Scientist: The target is bacterial thioredoxin: MMFFKKKKAKVKAVELTDANFDDIVMAENRPMLIDFWAPWCGPCKVMGPIVDELARELEATAFVAKINVDQNPKLSQHFQIRSIPTFLLVHNQQVVQRFQGMVPKPQLKQLLEELAAHAPVEDEEE

The starting nanobody, numbered sequentially along its chain, is: QVQLVESGGGLVQVGGSLRLSCVVSGSLFSLSGVGWYRQAPGKRREMVADINYLGSTNYAGSVKGRFTISRDNAKKTSYLQMNNVKPEDTGVYYCRLSLVLEYWGQGTQVTVSS

The predicted pose of the binder on its target:
């Protein structure tokens, strides 16, 4: 008789880097939330645990990731990150929305759930 | 796997026009920058035009005002419209897709004749 234990959730936002971004994103089909942050950024440190909660709560339906802008200058330059935190929402391999500054958890969660459900999102288009 | 296929090259008369296409397979197109480069025999590969993921463009001085780069994310295709071509535009034209890594097509030949 096989014992099935619920796996203890250690899910956190995935760390994306200049080394792994292309490969990971190429393989990912879920809606994505990407948090651009740095250790010296007070608001970023407030958002960090919140982003990890989203990663855990939405594990089945969304891909949630972080990019440290100090350690990843190619990604920061490519996406033209000029302030932090910055959040990118990515759906069907397109940036569908870009937020500068802190964003309430419920808003991020709702947007990701709507994208995952194939519902139209009435946000700025690329 | 990312693959880039250029097309639309060929023979064109001085002052004429030609449109090159670069079709990209794979999921990275819309997040990536696209560039067109060219190489004449005995010369280094040089940038012609590029367009970033937001649609902002840059051009080499030698083609500014004559060439136009564009992208269609739905078709995963970039176009290079070449107008008023000159003999110095002769060469192999390569499409480049870039995010953190860069990916290249095999090239398409453009030959400008008088």
């Amino acid at each position: 008789m096989m014992f099935f234990k619920k796996k203890k959730a250690k899910v956190k936002a995935v760390e994306l880097t200049d080394a792994n971004f292309d490969d990971i994103v190429m393989a990912e089909n879920r809606p994505m939330l990407i948090d651009f942050w740095a250790p010296w950024c007070g608001p970023c440190k407030v958002m960090g645990p919140i982003v990890d909660e989203l990663a855990r709560e939405l594990e089945a339906t969304a891909f949630v990731a972080k990019i440290n802008v100090d350690q990843n200058p190619k990604l920061s330059q490519h996406f033209q990150i000029r302030s932090i935190p910055t959040f990118l929402l990515v759906h069907n391999q397109q940036v569908v929305q870009r937020f500068q500054g802190m964003v309430p958890k419920p808003q991020l969660k709702q947007l990701l759930e709507e994208l995952a459900a194939h519902a139209p999102v009435e946000d700025e288009e690329e | 796997q990312v693959q880039l296929v250029e097309s639309g090259g060929g023979l064109v008369q001085v002052g004429g026009s030609l449109r090159l296409s670069c079709v990209v397979s794979g999921s990275l197109f819309s997040l990536s920058g696209v560039g067109w480069y060219r190489q004449a025999p005995g010369k280094r590969r040089e940038m012609v035009a590029d367009i970033n993921y937001l649609g902002s463009t840059n051009y080499a001085g030698s083609v500014k005002g004559r060439f136009t780069i564009s992208r269609d994310n739905a078709k995963k295709t970039s176009y290079l419209q070449m107008n008023n071509v000159k003999p110095e535009d002769t060469g192999v034209y390569y499409c480049r897709l870039s995010l953190v890594l860069e990916y290249w097509g095999q090239g398409t030949q453009v030959t400008v004749s008088s």

Colleague: Every structure and change in binding discussed here is computed rather than measured.

Scientist: L31Q in the nanobody: good idea or bad idea for binding?

Colleague: Bad idea; predicted binding drops sharply. Leu31, in CDR1, rests against the target's Gln93 and hydrogen-bonds through its backbone to the target's His78. With glutamine, no reliable bound arrangement emerges. That backbone bond is still chemically possible, so the loss probably reflects a need for the hydrophobic side chain.

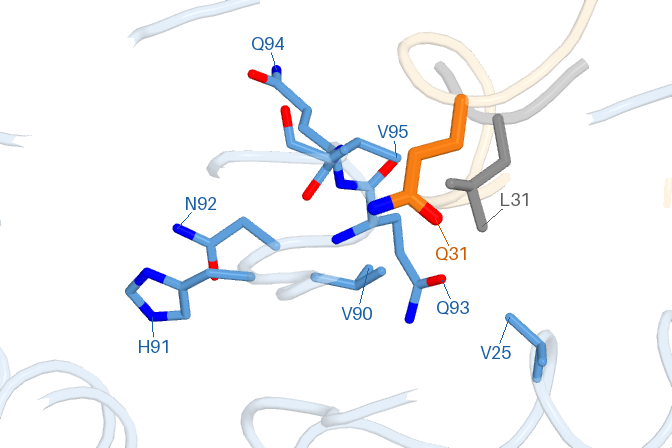
L31Q laid onto the earlier design's pose near the target's Val90, Gln93 and Gln94, with the old side chain gray, the new one orange and target residues blue. The close-ups each come from a single predicted structure, whose polar contacts are dashed; a bond that most other predictions lack is treated as absent in the text.

Scientist: Does Y53A leave binding unchanged?

Colleague: No, it is predicted to fall a long way. Tyr53, in CDR2, lies against the target's helical His78 and Phe79 and hydrogen-bonds to Arg98 and the Phe79 backbone. Alanine has neither ring nor hydroxyl, and the placement of the nanobody becomes uncertain. This variant alone cannot say which part matters.

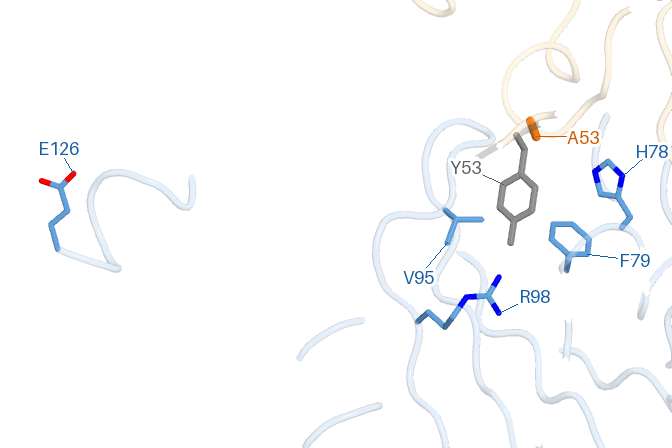
Y53A beside the target's His78, Phe79, Val95 and Arg98.

Scientist: Tell me if S27N compromises binding.

Colleague: It doesn't; it strengthens predicted binding and becomes the running best. Ser27, in CDR1, hydrogen-bonds to the backbone of the target's Met26 and touches Gln93. Asparagine keeps both interactions and also nestles against Met26. That closer fit may be the benefit, although the nanobody's Tyr53 loses contact with the target's His78.

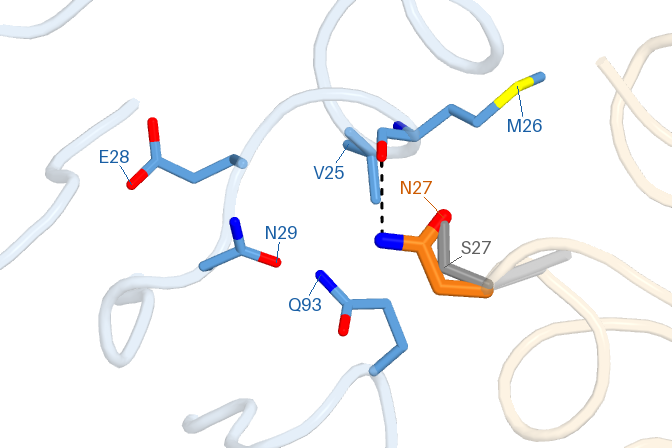
S27N beside the target's Met26 and Gln93.

Scientist: Should V100S be considered a gain-of-binding variant?

Colleague: No, it loses heavily in the prediction. Val100, in CDR3, sits against the target's Asp18, Lys74 and Leu75, with its backbone bonded to Asp22. Serine yields no dependable model of the complex. In this background, valine's nonpolar contacts may be needed to keep the loop seated.

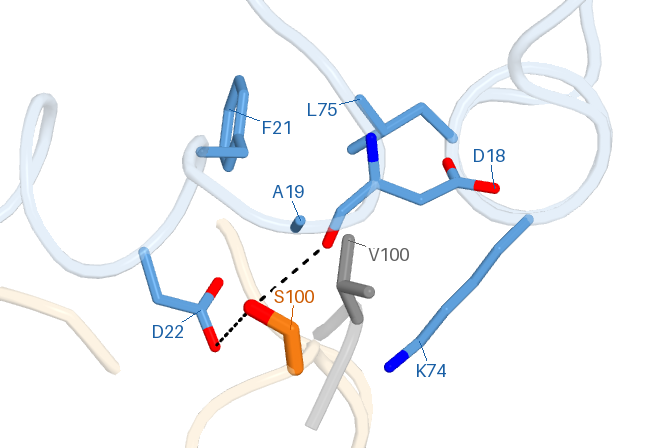
V100S among the target's Asp18, Asp22, Lys74 and Leu75.

Scientist: Is L99F a good idea or a bad one?

Colleague: A bad one; expected affinity drops steeply. Leu99, in CDR3, fits among the target's Phe21, Asp22, His78 and Phe79, all on helices. Phenylalanine might seem suited to such aromatic company, but no convincing pose remains. The rigid, larger ring probably does not fit the space leucine fills.

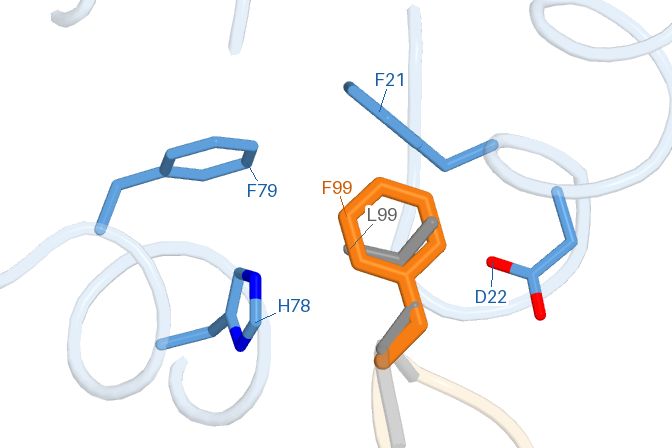
L99F among the target's Phe21, Asp22, His78 and Phe79.

Scientist: Does binding stay the same with S30H?

Colleague: No, computed binding goes up, and His30 joins Asn27 in the running best. Both serine and histidine at this CDR1 position lean on the target's Gln94, in a strand. Elsewhere, the nanobody's Tyr53 regains the target's His78 but loses its bond to the Phe79 backbone, and the nanobody's Leu99 loses Phe79. The ring may cover Gln94 better, but the contacts don't clearly explain the gain.

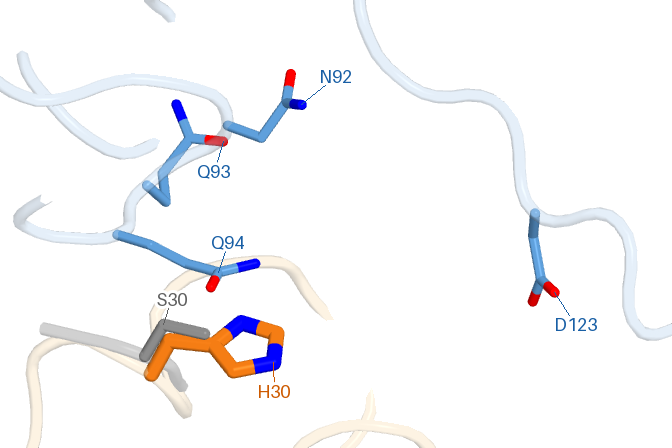
S30H beside the target's Asn92, Gln93 and Gln94.

Scientist: With His30 in place, tell me if V100S compromises binding.

Colleague: Yes, predicted binding is severely compromised. Val100 now touches the target's Phe21 as well as Asp18, Lys74 and Leu75, and keeps its backbone bond to Asp22. Serine again leaves the pose unresolved, so the CDR1 mutation apparently cannot offset the loss of valine.

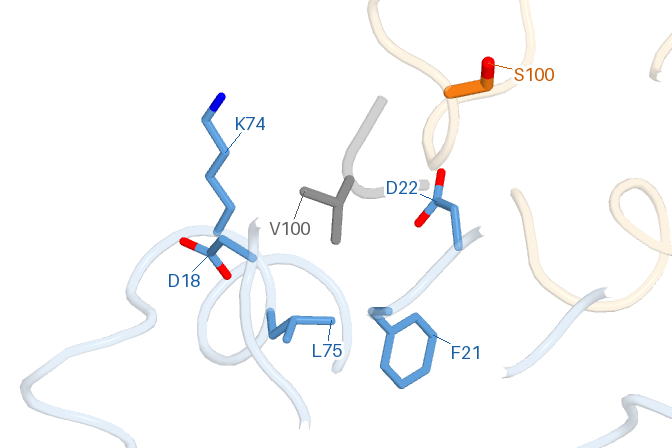
V100S laid onto the earlier design's pose near the target's Asp18, Phe21, Asp22, Lys74 and Leu75.

Scientist: Does S32I count as a gain-of-binding variant?

Colleague: No, the modelled loss is large. Ser32, in CDR1, only grazes the target's His78, yet with isoleucine the nanobody finds no trustworthy position. A branched side chain may crowd the interface or distort the loop. Little contact does not necessarily mean spare room.

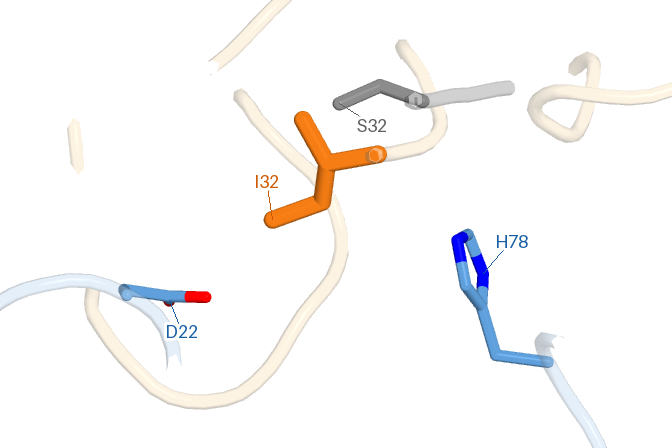
S32I near the target's Asp22 and His78.

Scientist: And G33Y, good idea or bad?

Colleague: Bad idea; predicted binding plunges. Gly33, in CDR1, hardly reaches the target's His78, whereas tyrosine presses against it and hydrogen-bonds to its backbone. Those added contacts don't explain the result. Perhaps the nanobody needs glycine's small size or backbone freedom here.

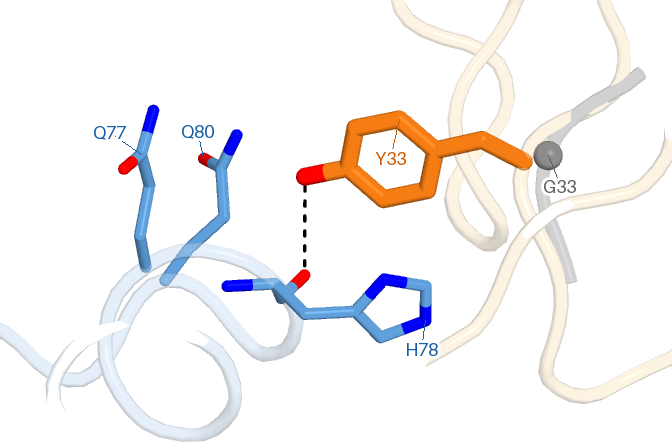
G33Y beside the target's Gln77, His78 and Gln80.

Scientist: Does L54Y leave binding where it is?

Colleague: No, it goes down in the prediction, though less drastically. Leu54, in CDR2, just brushes Gln80 in a target loop. Tyrosine lies against that glutamine and hydrogen-bonds to it. The contacts alone would suggest a gain, but an exposed hydrogen bond competes with water and may be worth little.

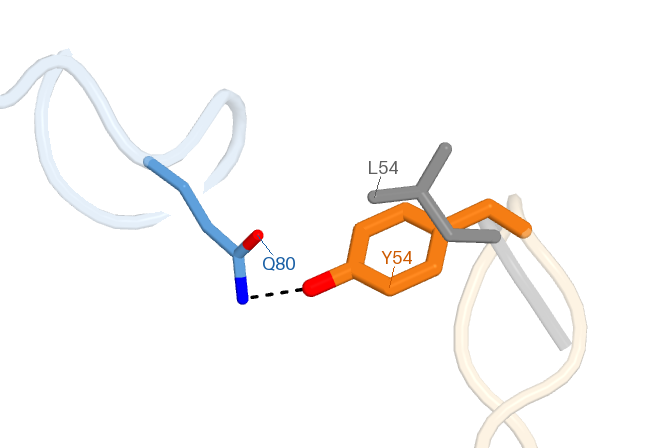
L54Y beside the target's Gln80.

Scientist: Tell me whether L28Y weakens binding.

Colleague: Yes, greatly, by the prediction. Leucine and tyrosine at this CDR1 position both contact the target's helical Asp22 and Met26, but the surroundings shift. The nanobody's His30 picks up the target's Val95, its Leu31 trades Gln94 for Val90, and its Tyr53 loses His78. The larger ring seems to push the nanobody into a less favorable fit.

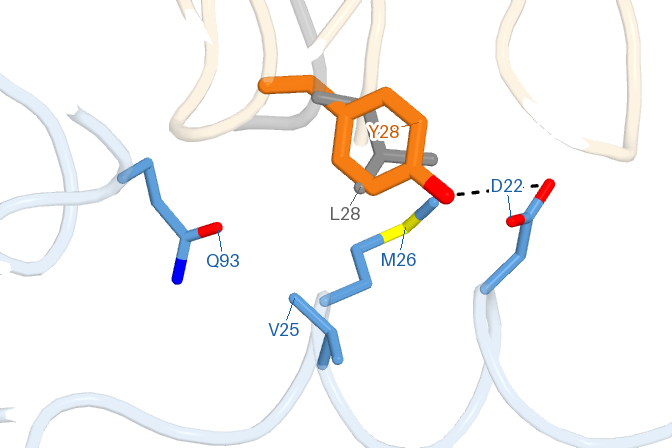
L28Y beside the target's Asp22, Val25, Met26 and Gln93.

Scientist: Should N27A be considered a gain-of-binding variant?

Colleague: No, it is expected to bind much more weakly. Alanine gives up Asn27's hydrogen bond to the target's Met26 backbone and its contact with Gln93, and scarcely meets Met26. The nanobody's Val100 also loses its backbone bond to the target's Asp22. Tyr53 and Leu99 of the nanobody recover their interactions with the target's Phe79, which apparently does not compensate.

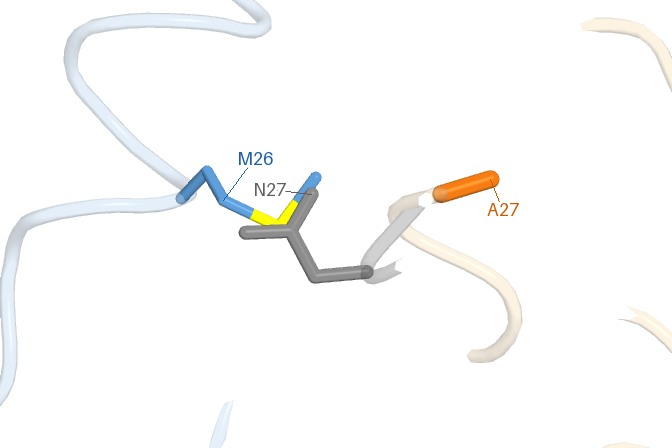
N27A near the target's Met26, with the old binder laid onto the new pose.

Scientist: What about N27M: good idea or bad idea?

Colleague: Bad idea; computed affinity falls sharply. Methionine keeps contact with the target's Met26 and Gln93, and the same Phe79 interactions return, but the hydrogen bond to the Met26 backbone is gone. Serine and asparagine both make that bond, while alanine and methionine do not, which suggests it matters more than bulk.

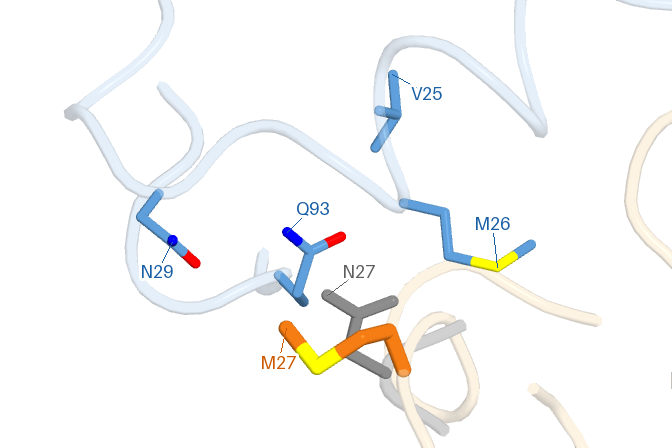
N27M beside the target's Val25, Met26 and Gln93.

Scientist: Is binding unchanged by L99P?

Colleague: No, the prediction shows a large drop. Leu99 contacts the target's Phe21, Asp22 and His78, and proline retains only Asp22. The nanobody's Tyr103 also loses its hydrogen bond to that aspartate. Proline probably underfills the site and constrains CDR3. Taken with L99F, this points to a need for leucine's particular size and shape.

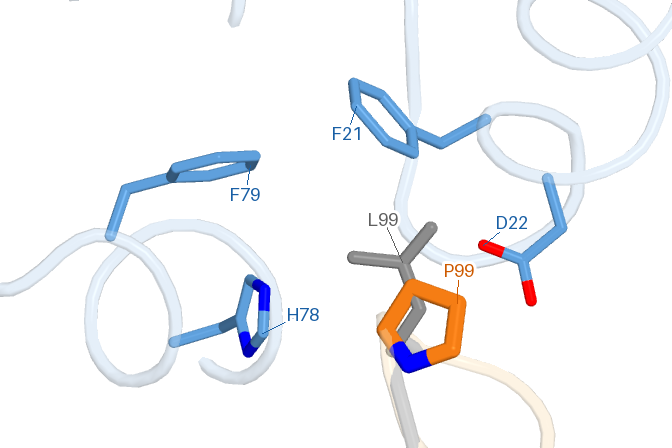
L99P near the target's Phe21, Asp22, His78 and Phe79.

Scientist: Tell me if L101R compromises binding.

Colleague: It doesn't; predicted binding strengthens, and Arg101 is carried into the running best. Leu101, in CDR3, touches the target's Asp22 and bonds to it through the backbone. Arginine preserves that and adds a salt bridge with the target's Asp23 and a hydrogen bond to its Ala19 backbone. A positive charge plausibly suits this acidic stretch of helix better than a hydrocarbon.

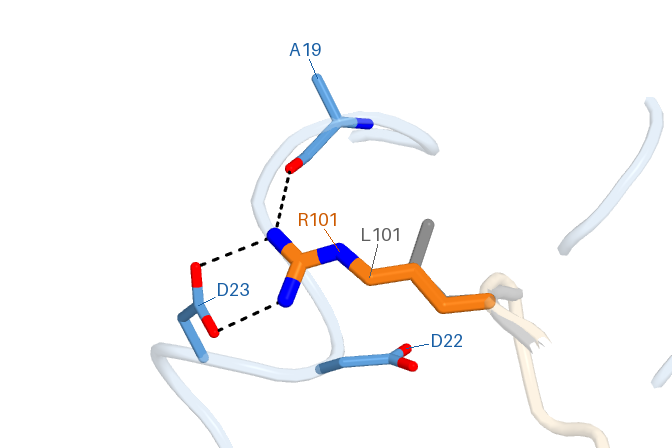
L101R beside the target's Ala19, Asp22 and Asp23.

Scientist: With Arg101 present, should V100S be considered a gain-of-binding variant?

Colleague: Yes, it gains predicted binding and becomes the running best. Serine gives up valine's contacts with the target's Phe21 and Lys74 but keeps Asp18, Leu75 and the backbone bond to Asp22. It adds hydrogen bonds to Asp22 and the Asp18 backbone, and the nanobody's Leu99 regains the target's Phe79. Only L101R separates this from the previous V100S variant, so arginine may steady the loop enough for serine's hydroxyl to pay off.

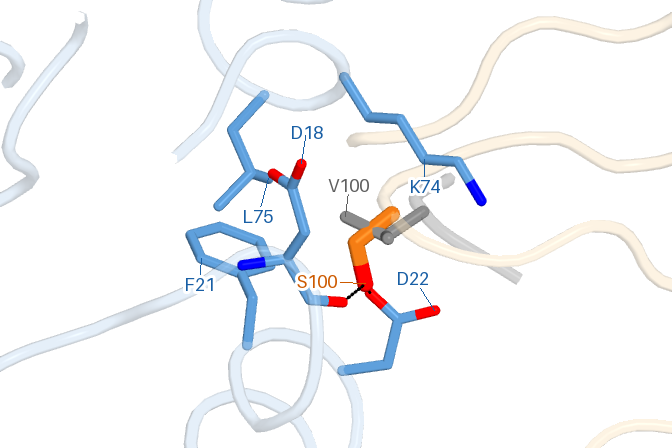
V100S among the target's Asp18, Phe21, Asp22, Lys74 and Leu75.

Scientist: Y53F: good idea or bad idea for binding?

Colleague: Neither, really. Predicted binding holds about steady, and the running best keeps tyrosine. Phenylalanine stays against the target's His78 and Phe79 but loses the Val95 contact and the Arg98 hydrogen bond, while the nanobody's His30 gains a hydrogen bond to the target's Gln94. Given the heavy loss with alanine, the ring appears to matter more than the hydroxyl.

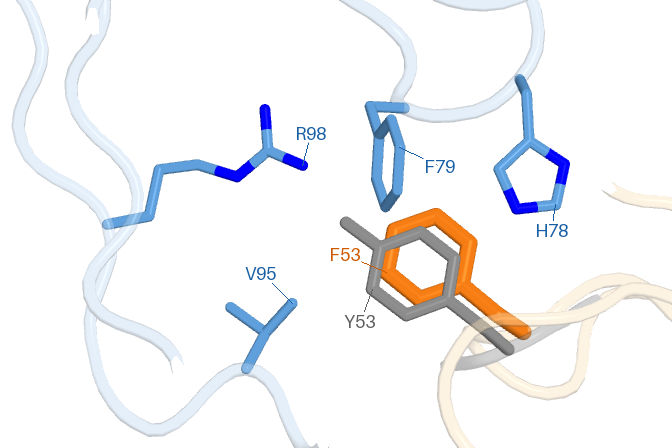
Y53F beside the target's His78, Phe79, Val95 and Arg98.

Scientist: Which design is best overall?

Colleague: The one with S27N, S30H, V100S and L101R. It is predicted to bind far better than the start, with a confidently modelled interface. Its sequence is: QVQLVESGGGLVQVGGSLRLSCVVSGNLFHLSGVGWYRQAPGKRREMVADINYLGSTNYAGSVKGRFTISRDNAKKTSYLQMNNVKPEDTGVYYCRLSLSREYWGQGTQVTVSS

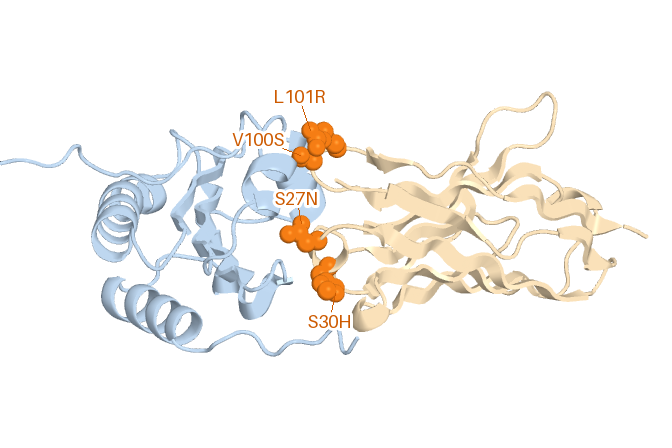
The whole final complex, with the target pale blue, the nanobody pale orange and the side chains that differ from the start as orange spheres.

Scientist: So what does this target want from a binder?

Colleague: The predictions favor a closely fitted hydrophobic center with well-placed polar groups around it. In the center, they favor the nanobody's Leu99 against the target's Phe21, His78 and Phe79, and an aromatic ring at nanobody position 53 against His78 and Phe79.

In CDR1, they favor a short hydrogen-bond donor at 27, preferably asparagine, for the target's Met26 backbone. Leucine is preferred at 28 and 31, and histidine at 30 against the target's Gln94.

In CDR3, they favor polar partners for the target's Asp18, Asp22 and Asp23: arginine at 101, serine at 100 once that arginine is present, and the hydrogen bond from Tyr103, though that residue is never varied.

They disfavor bulky replacements at nanobody positions 28, 32, 33 and 54, even where these add contacts, along with phenylalanine or proline at 99, glutamine at 31, alanine at 53, nonpolar side chains at 27, and serine at 100 without the neighboring arginine.